Side-chain replacements in a minibinder directed at an NYN domain-containing protein

The target was an NYN domain-containing protein from Rhodanobacteraceae, or possibly one domain of it, with the sequence: MRTAVYVAGFNLFHSLLDGRRGAKWLDLHALASAALRPHNTIRLVRYFTARVKATDDDPGKPTRQDFYIRALRARDVVVHWGTFKERPKRRRLVDPPPPPASRYAEVWHREEKGSDVNLAVHMVNDAWSNAYDCAVVISNDSDLAEACHLVRSLGKVVGIIGSPRRPATELAHCSDFYRRVDLAVVRRCQLPRVLVDAQGRQLACPDSWRLEEGRKE

The starting design was a minibinder of 69 residues: NDDDDNSPEFQKLKVKLLRELQKLGIPRGYAKFIIKFLNFKAAKLFYKGIKQGKFKSFDQIVDFLVENQ

Backbone model:
């Protein structure tokens, strides 16, 4: 089956990768191949994410994301950007001052928008365009269930790749098959430590993402 | 979300949108899927944009859907 893989970048990060050294330099083609059967011929990998911002305690975060995105693009992954929206919200203070002082403060609220919409619309449009026989979703987000149902109604096979600890049970009900990947598989499916980007520039795995020399898990 | 997403006005607008998307060559099933991402405010803006010829590619429709969640 001609197979297209749709990766929810933040969902994958939070379910499998966050806090895990040796896991984040992930080869998405290798991961999908390890989780799928040989009759799945991977023809397309789409990665859905949003631009991260530096924080006071992690100023290097956007640079590490840039390195990974360049590596993905050099390894035949199509990257799609959503947006973060920031707006002030009034939140009740945990320990409010006495009246007449306000019990509320305005705080910045960040909400990621559009990565799920990007994934869903691209997956359905690719099905309609007959770009694949099988779609594989790497996510546990139940909001993708309607898109999966529509793709199956177009005569396509839908598979889910999920984590062992946060199973995509609602997505499993809308899919034809379900595969689990664990941290050990993820750690075997890493990009080369050094590779060349689409502009011919050398890339290296961020130091903070690598296992220490001589350490094995 | 004060524009009642179950209103008769919104349902009539969805019918209009379905017709306009199909005139653009988008199949009915896919057009219905696009419309599901729209609340009443977004649907009014989308309809206006279609009538003005704003959407010349799939990417522009996706950007609109993302921006108007």
């Amino acid at each position: 089956m001609r197979t297209a893989v749709y990766v929810a970048g933040f969902n994958l990060f939070h379910s499998l990768l966050d806090g895990r050294r040796g896991a984040k330099w992930l080869d998405l083609h290798a991961l999908a191949s390890a989780a799928l059967r040989p009759h799945n011929t991977i023809r397309l990998v789409r990665y859905f994410t949003a631009r991260v911002k530096a924080t006071d305690d992690d100023p290097g975060k956007p640079t590490r994301q840039d390195f990974y995105i360049r590596a993905l693009r050099a390894r035949d992954v199509v990257v799609h950007w959503g947006t973060f929206k920031e707006r002030p919200k009034r939140r009740r203070l945990v320990d409010p001052p006495p009246p007449p002082a306000s019990r509320y403060a305005e705080v910045w609220h960040r909400e990621e928008k559009g990565s799920d919409v990007n994934l869903a619309v691209h997956m359905v449009n690719d099905a309609w365009s007959n770009a694949y026989d099988c779609a594989v979703v790497i996510s546990n987000d139940s909001d993708l269930a309607e898109a999966c149902h529509l793709v199956r109604s177009l005569g396509k096979v839908v598979g889910i790749i999920g984590s062992p600890r946060r199973p995509a049970t609602e997505l499993a009900h809308c899919s034809d098959f379900y595969r689990r990947v664990d941290l050990a598989v993820v750690r075997r499916c890493q990009l080369p430590r050094v590779l060349v980007d689409a502009q011919g520039r050398q890339l290296a795995c961020p130091d903070s993402w690598r296992l220490e020399e001589g350490r094995k898990e | 979300n004060d524009d009642d997403d179950n209103s008769p006005e919104f349902q009539k607008l969805k019918v209009k949108l379905l017709r306009e998307l199909q005139k653009l060559g988008i199949p009915r099933g896919y057009a219905k899927f696009i419309i599901k991402f729209l609340n009443f405010k977004a649907a009014k803006l989308f309809y206006k944009g279609i009538k003005q010829g704003k959407f010349k590619s799939f990417d522009q429709i996706v950007d609109f859907l993302v921006e108007n969640q």

The site on the target was largely helical. Its helices supplied the nonpolar residues V117, A120, V121, V124, W128, A147 and L150, along with the polar N118, H122, N125 and E146. Strands contributed W81, T83, K85 and K113, and loops G82 and G114.

All structures and binding effects were computed rather than measured, and may be mistaken. Each variant was made from the best design up to that point, termed the parent, and compared with it.

1. The first replacement was F to I at position 33, in helix 2 of the binder. The starting design could not be placed reliably on the target, so F33 had no assignable contacts. In comparison to this parent, the binder carrying I33 showed a loss of predicted affinity. Its placement was also uncertain, leaving no contacts to explain the loss, and F33 was retained.

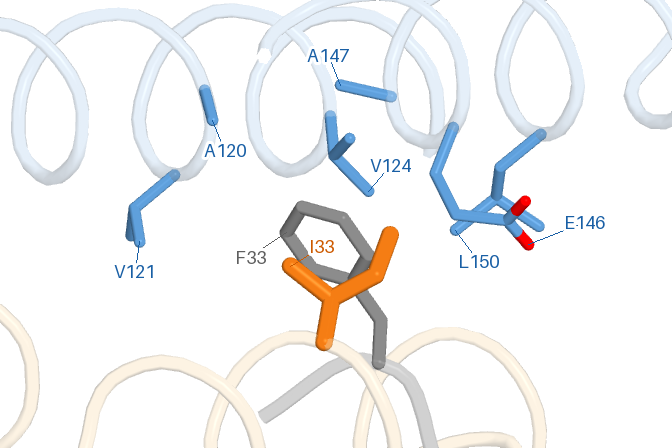
F to I at binder position 33, with the old side chain in gray, the new one in orange, and target residues A120, V121, V124, E146, A147 and L150 in blue. In every panel, a dashed line is a polar contact in that particular model; the discussion ignores those that don't recur across predictions.

2. This variant carried Q to K at position 60, in helix 4, where the parent's contacts were likewise undefined. The replacement was predicted to be highly favorable for binding, and the variant became the parent. The binder now adopted a well-defined position, although K60 itself made no consistent contact with the target. The added positive charge may have acted indirectly, perhaps through the binder's neighboring D59 and D63, but the contacts did not account for the gain.

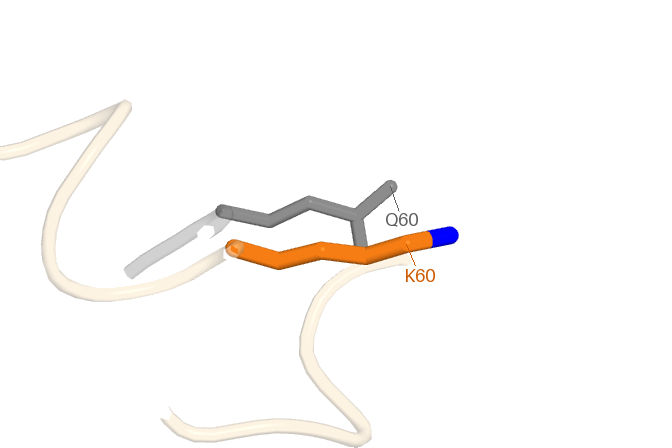
Q to K at binder position 60, with no target residue near enough to be drawn.

3. In helix 3, F to K at position 40 altered a residue that had no persistent contact with the target. Predicted affinity went sharply down, and the parent was kept. The variant no longer had a reliable binding mode. One possibility was that F40 supported the binder's own fold, a role that a charged, flexible side chain would fill poorly.

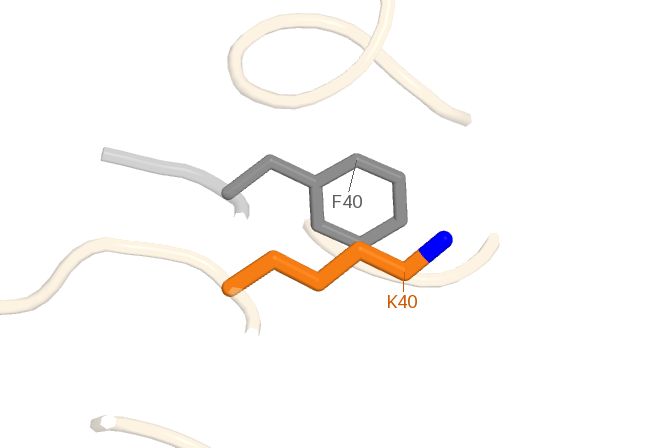
F to K at binder position 40, with no target residue within drawing distance.

4. The replacement L to K at position 24, in helix 1, also involved a residue without stable target contacts. Relative to the parent, the binder carrying K24 lost predicted affinity and was set aside. K24 did not engage the target either, but the binder's F58 lost its packing against target residues V121, H122 and N125. This distant effect suggested that L24 helped to hold helix 4 in position.

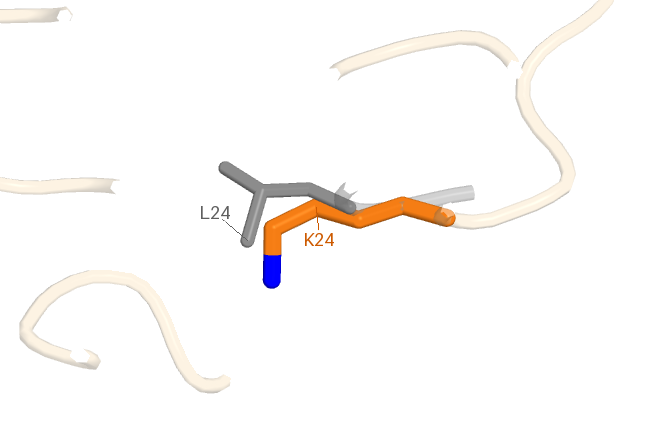
L to K at binder position 24, with no target residue close enough to appear.

5. Two replacements were combined: P to V at position 27, in a loop, and F to V at position 37, in helix 2. P27 had rested against the target's W128, and F37 against V117 and V121. The pair was strongly unfavorable for modelled binding and was not retained. No dependable complex emerged. Valine lacks both the backbone constraint of proline and the reach of phenylalanine, and either deficit could have been responsible.

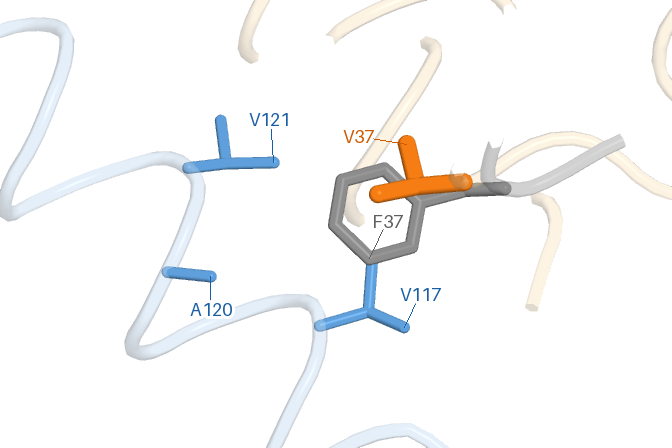
F to V at binder position 37, beside target residues V117, A120 and V121.

6. This variant joined F to E at position 33 with V to A at position 66, in helix 4. In the parent, F33 lay on the target's A120, V121, V124, A147 and L150, while V66 met G82, G114 and N118. Computed affinity fell steeply, and the parent stood. The variant could not be positioned with confidence. Burying a carboxylate in a nonpolar patch was probably costly, although the smaller side chain at position 66 may also have contributed.

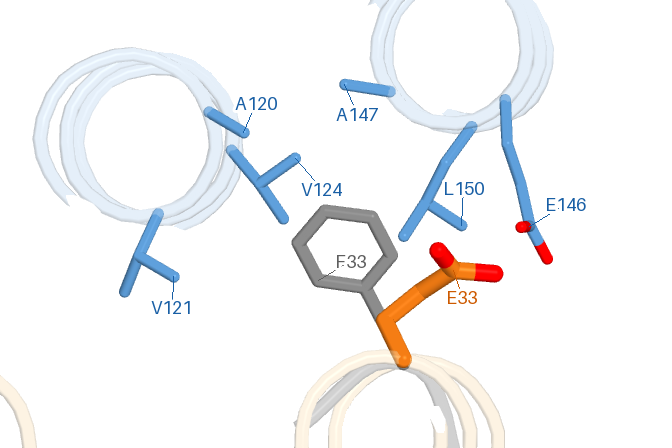
F to E at binder position 33, with the variant laid onto the parent's pose among target residues A120, V121, V124, E146, A147 and L150.

7. The replacement F to Y at position 37 added a hydroxyl to the ring that touched the target's V117 and V121. Compared with the parent, the binder carrying Y37 showed a large loss of predicted affinity and was discarded. Its position on the target became uncertain. Valine side chains offer no hydrogen-bonding partner, so the hydroxyl may have been buried without compensation, or may simply not have fitted.

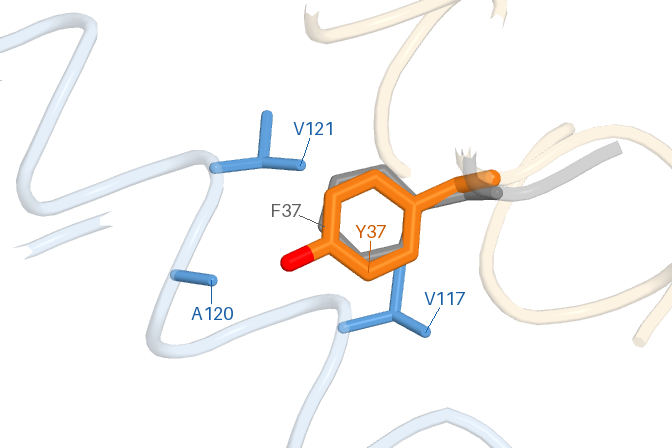
F to Y at binder position 37, with target residues V117, A120 and V121.

8. In helix 4, F to L at position 58 replaced a ring that lay against the target's V121, H122 and N125. The predicted effect on binding was highly unfavorable, and F58 was kept. The variant had no well-defined bound arrangement. Because leucine is also nonpolar, the result suggested that the size or flat face of the ring mattered beyond its hydrophobicity.

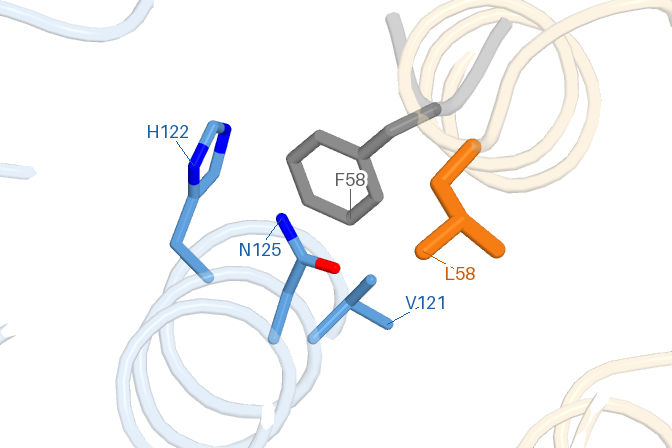
F to L at binder position 58, with target residues V121, H122 and N125.

9. Next, N to S at position 39 was paired with V to A at position 62. N39, in a loop, had no lasting target contact, whereas V62, in helix 4, touched the target's H122. Expected affinity went far down, and neither replacement was carried forward. A reliable placement was again lacking. Reduced packing at H122 and an altered binder loop were both plausible causes, which this variant could not separate.

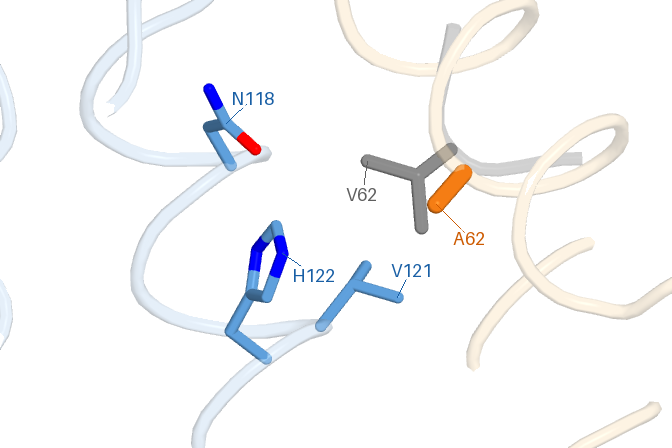
V to A at binder position 62, with the variant superimposed on the parent's pose near target residues N118, V121 and H122.

10. The single replacement F to D at position 33 changed the residue covering the target's A120, V121, V124, A147 and L150. Against the parent, the binder carrying D33 showed a large loss of computed affinity and was rejected. No trustworthy binding mode remained. A short, charged side chain would be expensive to strip of water and would cover little of this patch, which probably called for a large nonpolar group.

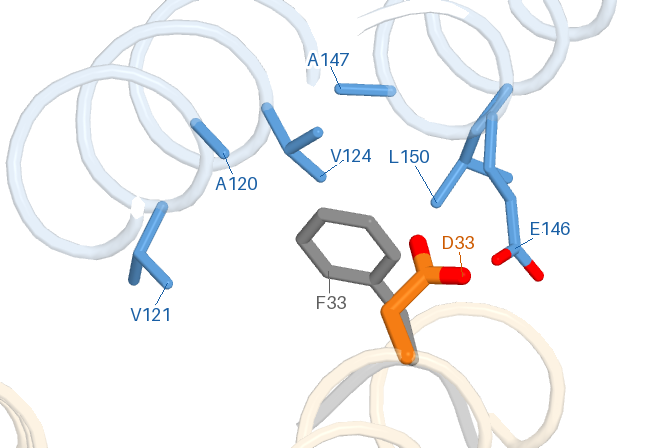
F to D at binder position 33, with the variant overlaid on the parent's pose beside target residues A120, V121, V124, E146, A147 and L150.

11. In helix 2, Y to F at position 30 removed a hydroxyl. Y30 had packed against the target's V124 and N125 and formed a hydrogen bond to N125. The replacement was favorable for predicted binding, and this variant, which retained K60, became the parent. F30 gave up the hydrogen bond but kept both neighbors and also reached V121, while the binder's F58 lost contact with the target's H122. Better nonpolar packing apparently outweighed those losses.

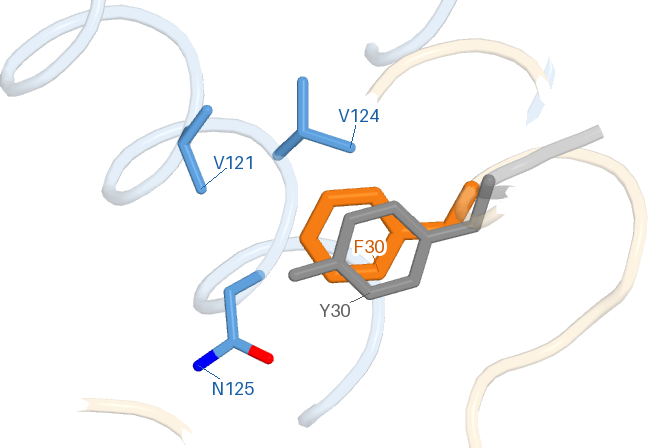
Y to F at binder position 30, with target residues V121, V124 and N125.

12. The replacement K to N at position 36, in helix 2, concerned a lysine that lay against the target's E146 and formed a salt bridge with it. Predicted affinity stayed essentially flat, and the parent was unchanged. N36 made a hydrogen bond to E146 instead. Either one polar interaction substituted for the other, or the salt bridge had contributed little.

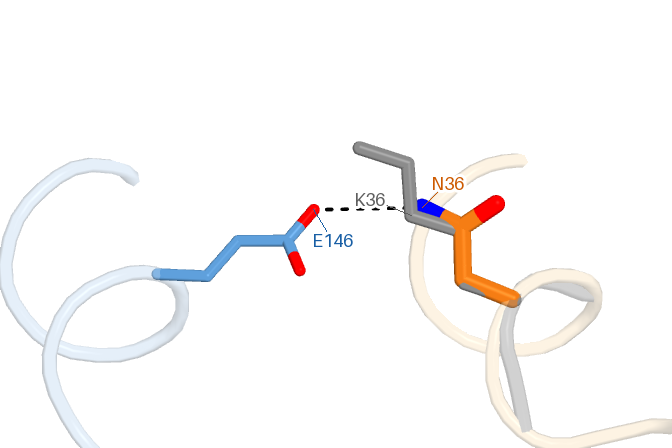
K to N at binder position 36, with target residue E146.

13. The replacement F to L at position 58 was repeated in the parent containing F30, where F58 touched the target's V121 and N125. In comparison to that parent, the binder carrying L58 showed a loss of modelled affinity and was not kept. L58 reached only N125. The binder's V62 gained contact with the target's V121, but L65 lost it, and V66 parted from the target's G114. Leucine thus fared worse in both backgrounds, perhaps because the ring helped to seat helix 4.

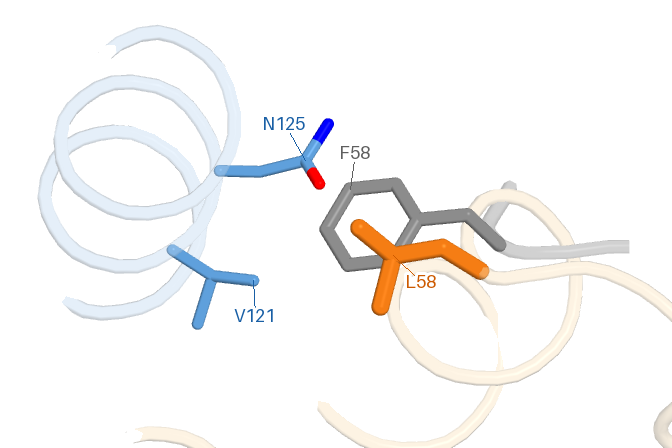
F to L at binder position 58, with target residues V121 and N125.

14. This variant combined F to L at position 30 with K to T at position 36. F30 had contacted the target's V121, V124 and N125, and K36 had formed the salt bridge to E146. Together the replacements were predicted to be favorable, and both passed into the new parent. L30 touched V124, N125 and W128, whereas T36 had no consistent partner. In helix 4, V62 gained contact with the target's N118, and L65 with V117. Leucine may have allowed the helices to settle more closely, but neither replacement could be credited alone.

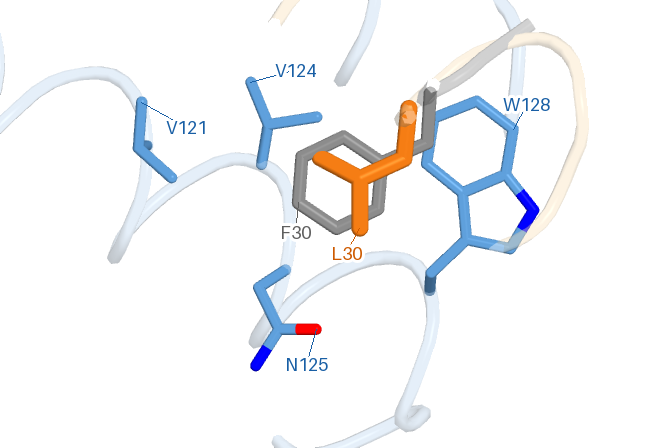
F to L at binder position 30, with target residues V121, V124, N125 and W128.

15. The replacement L to I at position 30 was made together with F to Y at position 33. L30 had touched the target's V124, N125 and W128, and F33 had covered A120, V121, V124, E146, A147 and L150. Predicted affinity dropped sharply, and the parent was retained. I30 lost N125, Y33 lost V121, and the binder's L65 no longer met the target's V117. Branching close to the backbone at position 30, a hydroxyl in the nonpolar patch, or both may have disturbed the fit.

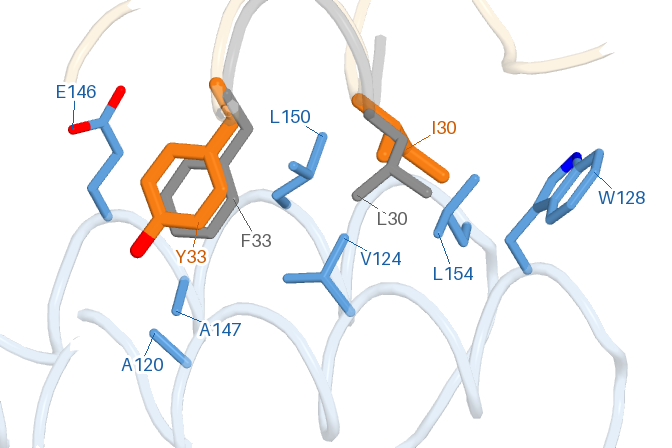
F to Y at binder position 33 and L to I at position 30, with target residues A120, V124, W128, E146, A147, L150 and L154.

The best design was variant 14, which differed from the start by Y to L at position 30, K to T at position 36 and Q to K at position 60. Its predicted binding was far better than that of the starting design, and its interface was modelled with confidence. Its sequence was: NDDDDNSPEFQKLKVKLLRELQKLGIPRGLAKFIITFLNFKAAKLFYKGIKQGKFKSFDKIVDFLVENQ

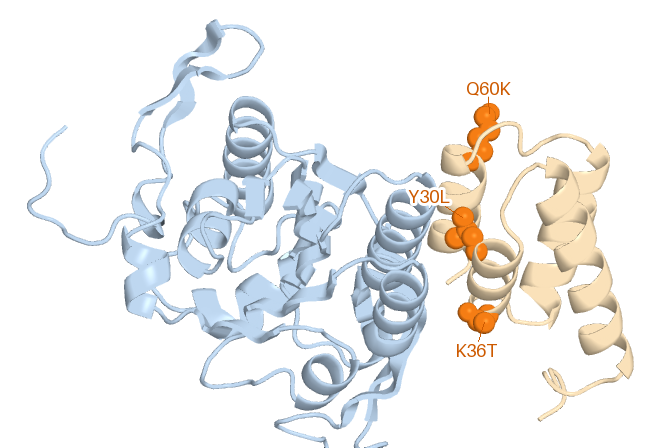
The final complex, with the target in pale blue, the binder in pale orange, and side chains that differ from the start as orange spheres.

The predictions favored a mainly nonpolar interface carried by binder helices 2 and 4. On helix 2, they favored phenylalanine at position 33, over the target patch around A120, V124 and L150, and at position 37, against V117 and V121. Position 30 did better with phenylalanine than with tyrosine, and best with leucine when accompanied by T36, so the salt bridge to the target's E146 appeared dispensable. In the preceding loop, P27 rested on the target's W128.

On helix 4, phenylalanine was preferred to leucine at position 58, against the target's V121 and N125. The binder's V62, L65, V66 and Q69 extended the packing across the target surface around G114, V117, N118 and H122, and E67 made a backbone hydrogen bond to the target's K85, although none of these was tested alone. Away from the interface, the predictions favored lysine at position 60 but disfavored it in place of L24 or F40. Within the interface, they argued against charge at position 33, against smaller replacements for the rings at positions 33 and 58, and against a hydroxyl at position 37 or, less certainly, at position 33.